# Substitutions in a minibinder against a CSD domain-containing protein

The target is a CSD domain-containing protein from Campylobacterales.

Target sequence: MSELKQGIVKFFNDSKGFGFIIPSEGGEELFVYRRNINKNEIGLRTLSNNQEVEFEIEENDRGLVAVNVTPK

Starting binder: SNKMKKISLEEVMDLFFLFAKFLRKVEELGRRRGLSDEEIERIKDMLYEYFNEFINLFIEDVPEDAEEVVIDEEGFEKFKRLLEEVIKEQ

This is the structural model for those sequences.
């Protein structure tokens, strides 16, 4: 069972679909990719700089990735 | 002259993880030099801005469902080498 984390979008480059999330509880910034962002109320997978988000962390051999990212 | 190349999404992800490692090195070096947390965070904010500008210049726009990314090969590789060299410094 994945734990739901909270954080702030450091930046998200919408035209490229990549960004970083800073977890509220500290630790490493997390890579975020458009595919792992849930659609907002107008159906877009996007984030705004400094936006609050909820997410889960997925670890792979390259690093930590934010998945199931939901804008608040 | 610019040479455009298709790379995988995973290769772009590797650049982002490399940048994260670079930021950890910057934090380490800053703390050793006696910088405050606030000073280090200001430096990191500038570095995030530079990284985003690099992305704008050297990576083409990525359609929503793309599995490949088009990059300026020379710029991309030069930036990676720069990050790697800083990460290795004492």
């Amino acid at each position: 069972m994945s734990e739901l984390k909270q954080g702030i979008v450091k930046f998200f480059n919408d035209s490229k679909g990549f960004g970083f999330i800073i977890p509220s509880e500290g630790g490493e910034e997390l890579f975020v990719y458009r595919r792992n962002i849930n659609k907002n109320e107008i159906g877009l997978r996007t984030l705004s700089n400094n936006q609050e988000v909820e997410f889960e962390i997925e670890e792979n051999d390259r690093g930590l990735v934010a998945v199931n990212v939901t804008p608040k | 002259s610019n040479k455009m190349k298709k790379i995988s999404l995973e290769e772009v992800m590797d650049l982002f993880f490399l940048f994260a490692k670079f930021l950890r090195k910057v934090e380490e070096l800053g703390r050793r030099r006696g910088l405050s947390d606030e000073e280090i965070e200001r430096i990191k904010d500038m570095l995030y801005e530079y990284f985003n500008e690099f992305i704008n210049l050297f990576i083409e726009d990525v359609p929503e469902d793309a599995e490949e990314v088009v990059i300026d090969e020379e710029g991309f590789e030069k930036f990676k080498r720069l990050l790697e060299e800083v990460i290795k410094e004492q």

All complexes here are computer models, and every binding outcome is a prediction, not a measurement.

## L9R, F16L and N56D

Binder L9 touches target F18 and Y33, F16 lies against target F18, G19, F20 and F31, and N56 hydrogen-bonds to target N13. Together the substitutions yield a binder predicted to grip far less firmly than the starting design, which remains the baseline.

D56 keeps its hydrogen bond, but L16 no longer reaches target G19 or F20, and R9 sits near target R35. Thinner aromatic coverage and charge repulsion are both plausible causes.

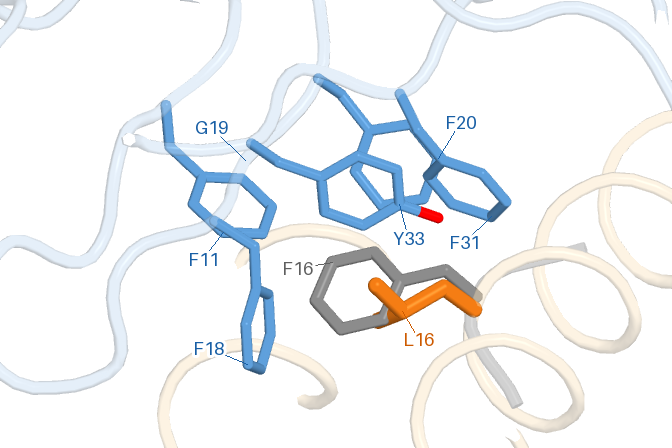
F16L beside target F18, G19, F20 and F31, with the old side chain gray, the new one orange and target residues blue. These views use one predicted model apiece and draw its polar contacts as dashes; only those that persist from model to model count as bonds in the text.

## V12Y and D45L

Binder V12 rests on target F18, and D45 forms a salt bridge with target K10. Judged against the baseline, this variant's predicted hold is about the same, so neither substitution is kept.

Y12 hydrogen-bonds to the backbone of target K16, while L45 finds no lasting partner. The salt bridge may be dispensable, or the new bond may offset its loss.

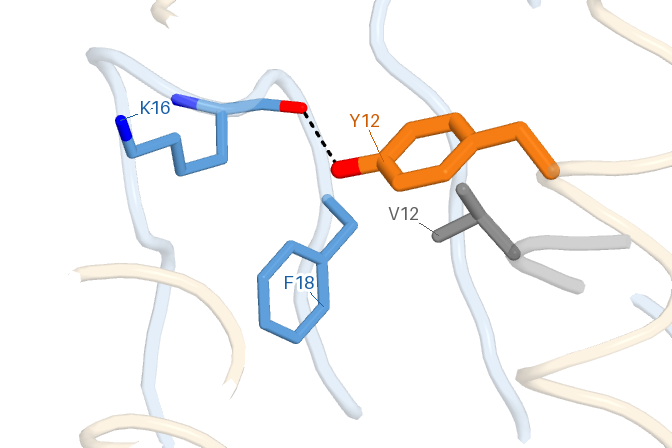
V12Y with target K16 and F18.

## M13I and Y48F

Binder M13 touches target F31. On the second helix, Y48 lies against target K10, F11, F20 and E29, and hydrogen-bonds to E29. The variant shows a computed gain in affinity and becomes the baseline.

I13 still meets target F31, and F48 keeps the same neighbors without the hydrogen bond. A plain ring may suit this largely aromatic site, though the contacts do not reveal which substitution helps.

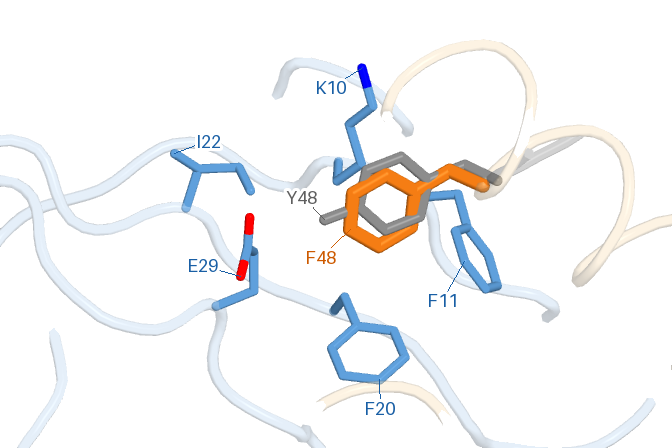
Y48F with target K10, F11, F20 and E29.

## D45Y and V62L

Binder D45 pairs with target K10, while loop residue V62 touches target K16 and hydrogen-bonds with S15 and R34. There is reason to expect that these substitutions weaken binding, so the baseline stands.

Y45 only grazes target K10. L62 reaches target F18 but loses the bond to R34. Since D45L is tolerated in its variant, the missing salt bridge alone is an unlikely explanation.

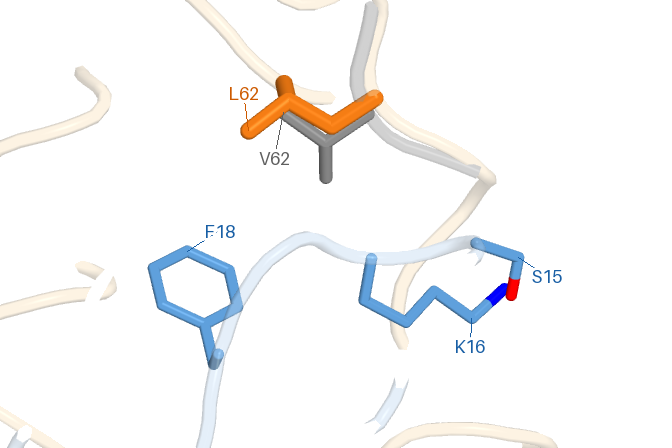
V62L with target S15, K16 and F18.

## E10R, I13Y and L23Y

Binder E10 forms a salt bridge with target R62, I13 touches target F31, and L23 skims target E29. The variant's modeled grip loosens sharply, and it is discarded.

Y13 spreads across target F18, F31 and Y33, and Y23 hydrogen-bonds to target E29. However, R10 now faces target R62, and replacing attraction with repulsion may outweigh those additions.

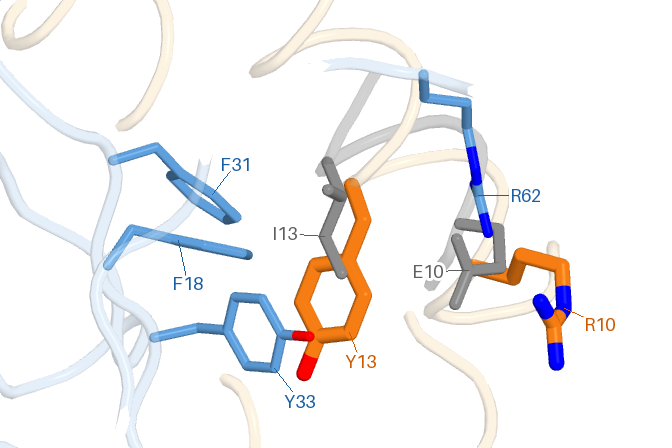
I13Y and E10R with target F18, F31, Y33 and R62.

## F17S, R24Q and E64R

Binder F17 nestles among target F31, R62, G63 and V65. Binder R24 and E64 form salt bridges with target E29 and R45, respectively. The substitutions yield a binder predicted to grip less firmly, leaving the baseline unchanged.

S17 offers just a hydrogen bond to the backbone of target R62. Both salt bridges vanish, and R64 brings positive charge near target R34. Any of these changes could contribute.

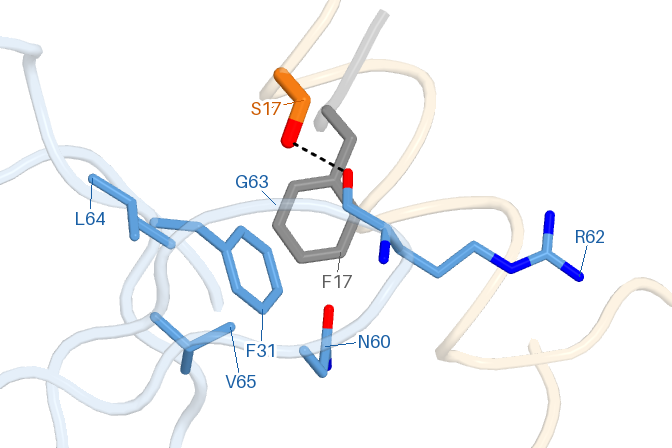
F17S with target F31, R62, G63 and V65.

## L9Y, I13L and I55Q

Binder L9 touches target F18, I13 meets target F31, and I55 contacts target F11 and K16. Against the baseline, the predicted hold is much looser, and the variant is dropped.

L13 adds target Y33, but Y9 trades F18 for hydrogen bonds to the backbone of target K16 and G17, and Q55 leaves target F11. Polar groups probably compensate poorly for uncovering these rings.

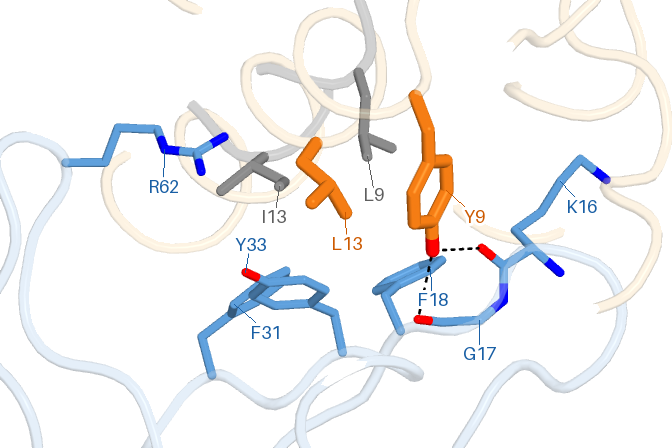
L9Y and I13L with target K16, G17, F18, F31 and Y33.

## L23N, F48L and I59R

Binder L23 skims target E29, F48 contacts target K10, F11, F20 and E29, and the backbone of I59 hydrogen-bonds to target K16. The computed result is a large loss in affinity, so none is retained.

N23 has no stable contact, R59 hardly meets target K16, and L48 falls short of target E29. Leucine may fill this site less well than a flat ring, although its effect is not isolated.

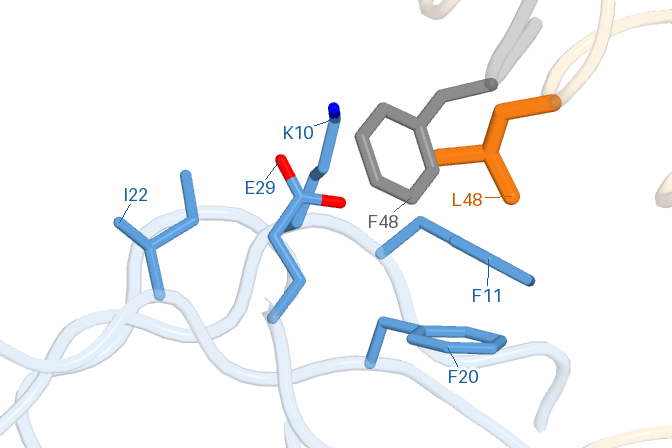
F48L with target K10, F11, F20 and E29.

## F51M and I55L

On the second helix, binder F51 lies against target F11 and F20, and I55 against target F11 and K16. These substitutions are expected to strengthen binding, and both enter the baseline.

M51 only brushes target F11, while L55 contacts target F11, N13 and F18. Leucine branches farther from the backbone than isoleucine, which may help it span the two rings, perhaps using room freed by methionine.

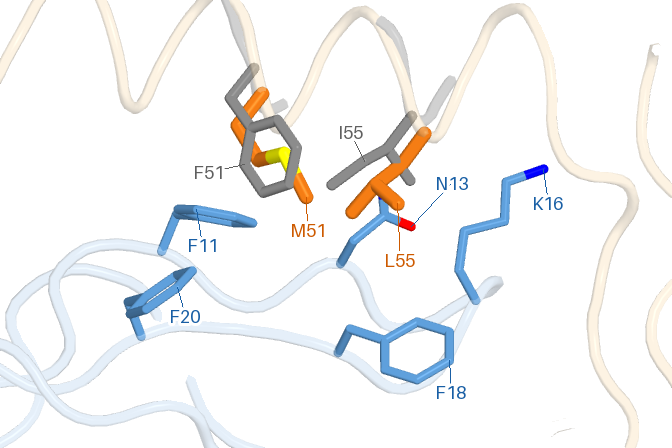
I55L and F51M with target F11, N13, F18 and F20.

## F16H, A20L and N56D

Binder F16 contacts target F18, F20 and F31, A20 has no persistent partner, and N56 hydrogen-bonds to target N13. The modeled grip tightens, making this variant the baseline.

H16 preserves the aromatic contacts, D56 keeps the hydrogen bond, and L20 now reaches target F20 and E29. Filling unused space at position 20 is a plausible source of the gain. N56D also appears in the much weaker predicted binder carrying L9R and F16L, so it does not decide the outcome by itself.

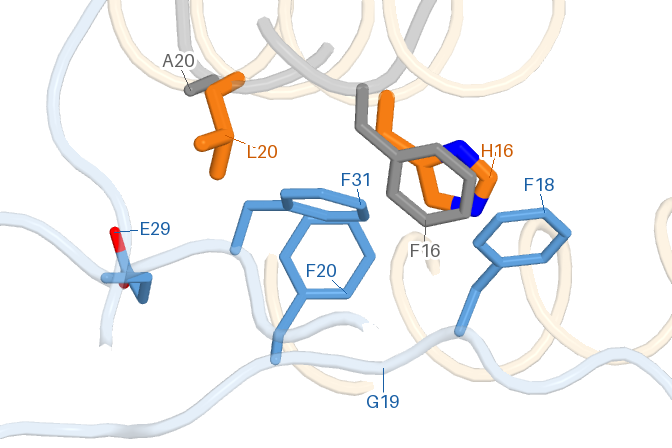
F16H and A20L with target F18, F20, E29 and F31.

## V12M and I13G

Binder V12 rests on target F18, and I13 on target F31. The pair yields a binder predicted to grip less firmly, and the baseline stays.

M12 maintains its contact, but G13 scarcely reaches target F31. Glycine removes the side chain and tends to destabilize helices, making it the likelier cause.

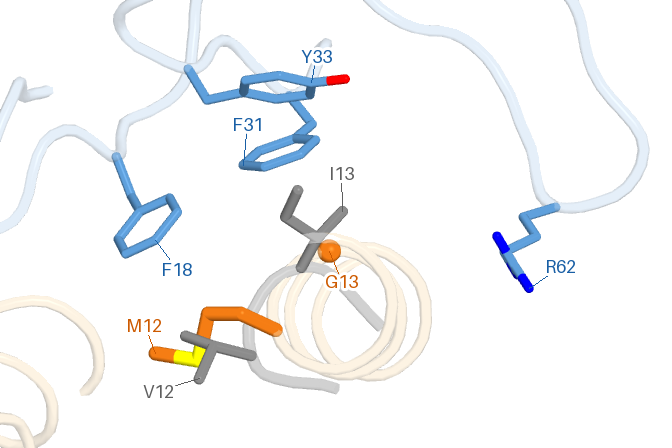
I13G and V12M with target F18 and F31.

## K44R and E60K

Binder K44 forms a salt bridge with target E29, and E60 grazes target K16. The predicted hold is neither clearly firmer nor looser than the baseline's, so neither substitution is adopted.

R44 preserves the salt bridge, and K60 remains peripheral. Either positive side chain seems adequate at position 44.

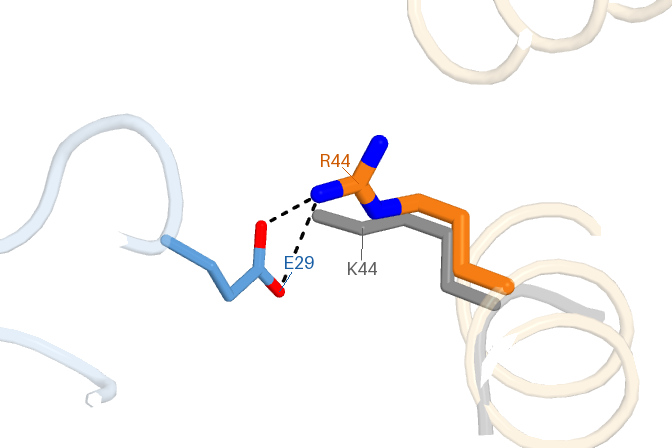
K44R with target E29.

## D45Q and F48W

Binder D45 pairs with target K10, and F48 contacts target K10, F11, F20 and E29. This variant shows a steep computed loss in affinity and is set aside.

Q45 hydrogen-bonds to target K10, and W48 keeps its neighbors while adding a hydrogen bond to E29. Elsewhere, binder F17 loses target F31 and V65, suggesting that the bulkier tryptophan may shift how the helices sit.

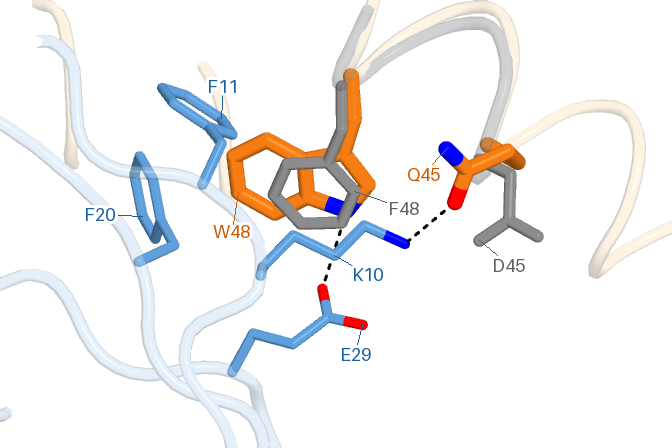
F48W and D45Q with target K10, F11, F20 and E29.

## L20M and F48I

Binder L20 and F48 both touch target F20 and E29, with F48 also reaching target K10 and F11. Binding is expected to be far weaker with these substitutions, so the baseline holds.

M20 contacts target F20, E28 and F31, while I48 loses target E29. Binder L9 and V12 also leave target F18. As with F48L, an aliphatic side chain may be a poor replacement for the ring.

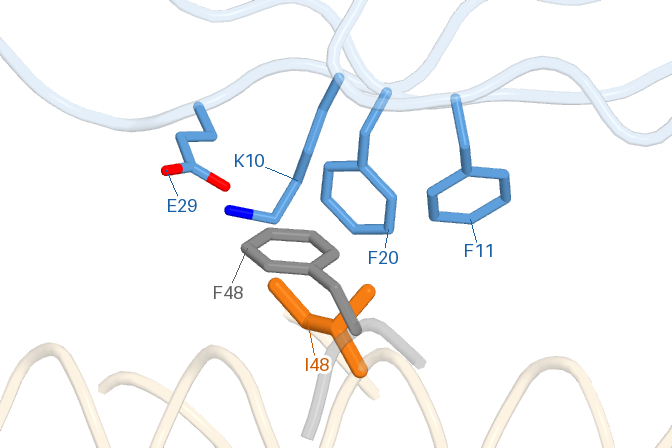
F48I with target K10, F11, F20 and E29.

## I13E and I59Q

Binder I13 touches target F31, while I59 contacts target K16 and hydrogen-bonds to it through the backbone. The modeled grip loosens greatly, and the variant is not kept.

E13 gains a hydrogen bond to target Y33 and a salt bridge with R62, but Q59 has little contact with target K16. Burying a charge beside aromatic rings may cost more than those bonds return.

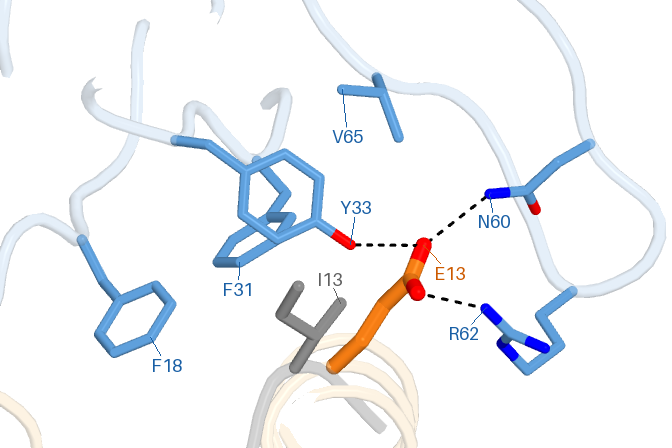
I13E with target F31, Y33 and R62.

## F17D and D56N

Binder F17 contacts target F31, R62, G63 and V65, and D56 hydrogen-bonds to target N13. The resulting binder is predicted to grip less firmly and does not replace the baseline.

N56 keeps the hydrogen bond, whereas D17 touches only target R62. Together with F17S, this suggests that the site needs a large nonpolar side chain.

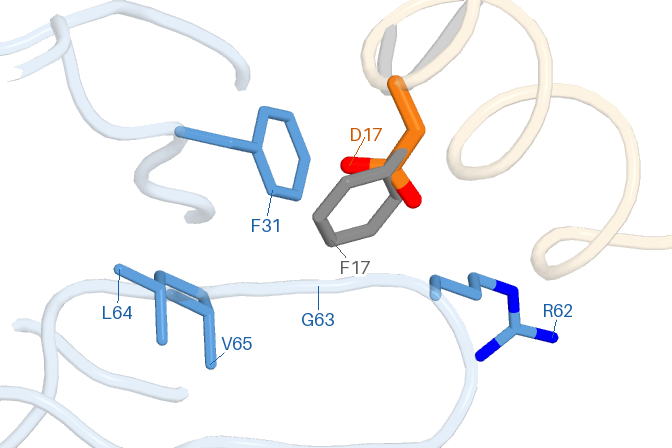
F17D with target F31, R62, G63 and V65.

## F48Y and L55V

Binder F48 contacts target K10, F11, F20 and E29, and L55 touches target F11, N13 and F18. The predicted hold is looser than the baseline's, and both substitutions are dropped.

Y48 exchanges target E29 for I22, while V55 meets only target N13 and K16. Valine is probably too short to reach the rings, and the restored hydroxyl may also contribute.

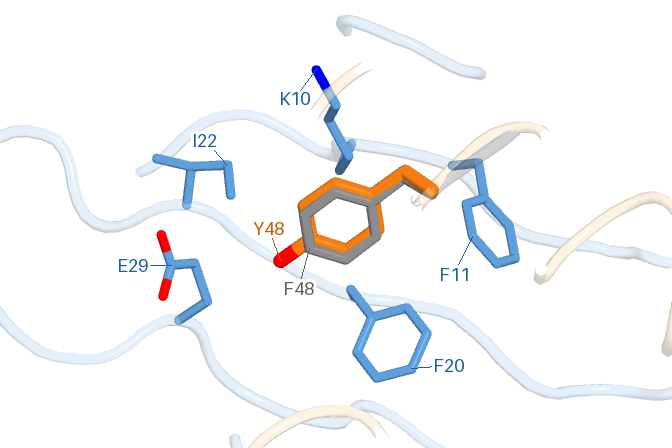
F48Y with target F11, F20, I22 and E29.

## What this target wants from a binder

The best design carries M13I, F16H, A20L, Y48F, F51M, I55L and N56D. It is predicted to bind far better than the start, with a confidently modeled interface.

Final binder: SNKMKKISLEEVIDLHFLFLKFLRKVEELGRRRGLSDEEIERIKDMLFEYMNEFLDLFIEDVPEDAEEVVIDEEGFEKFKRLLEEVIKEQ

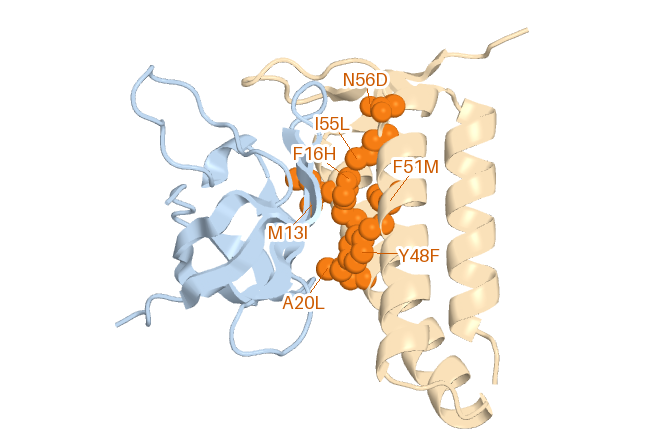
The final complex, with the target pale blue, the binder pale orange and side chains that differ from the start as orange spheres.

The predictions favor covering the target's aromatic strand residues F11, F18, F20 and F31 with well-fitted, mostly nonpolar side chains. On the binder's first helix, that means leucine at 9 and 20, isoleucine at 13, a ring such as histidine at 16, and phenylalanine at 17. On the second, it means phenylalanine at 48, with methionine at 51 and leucine at 55 as a pair. Every variant that replaces F48 has lower predicted affinity, although each also carries other substitutions.

Around this core, the favored design pairs binder D14, K44, D61 and E64 with target R62, E29, K16 and R45, respectively, and binder N52 and D56 hydrogen-bond to target N13. Positions 12, 44, 45 and 60 appear to allow some variation.

The models argue against placing arginine near the target's arginines, shrinking the side chains at 13, 17 or 55, and trading nonpolar contact with the target's rings for extra hydrogen bonds.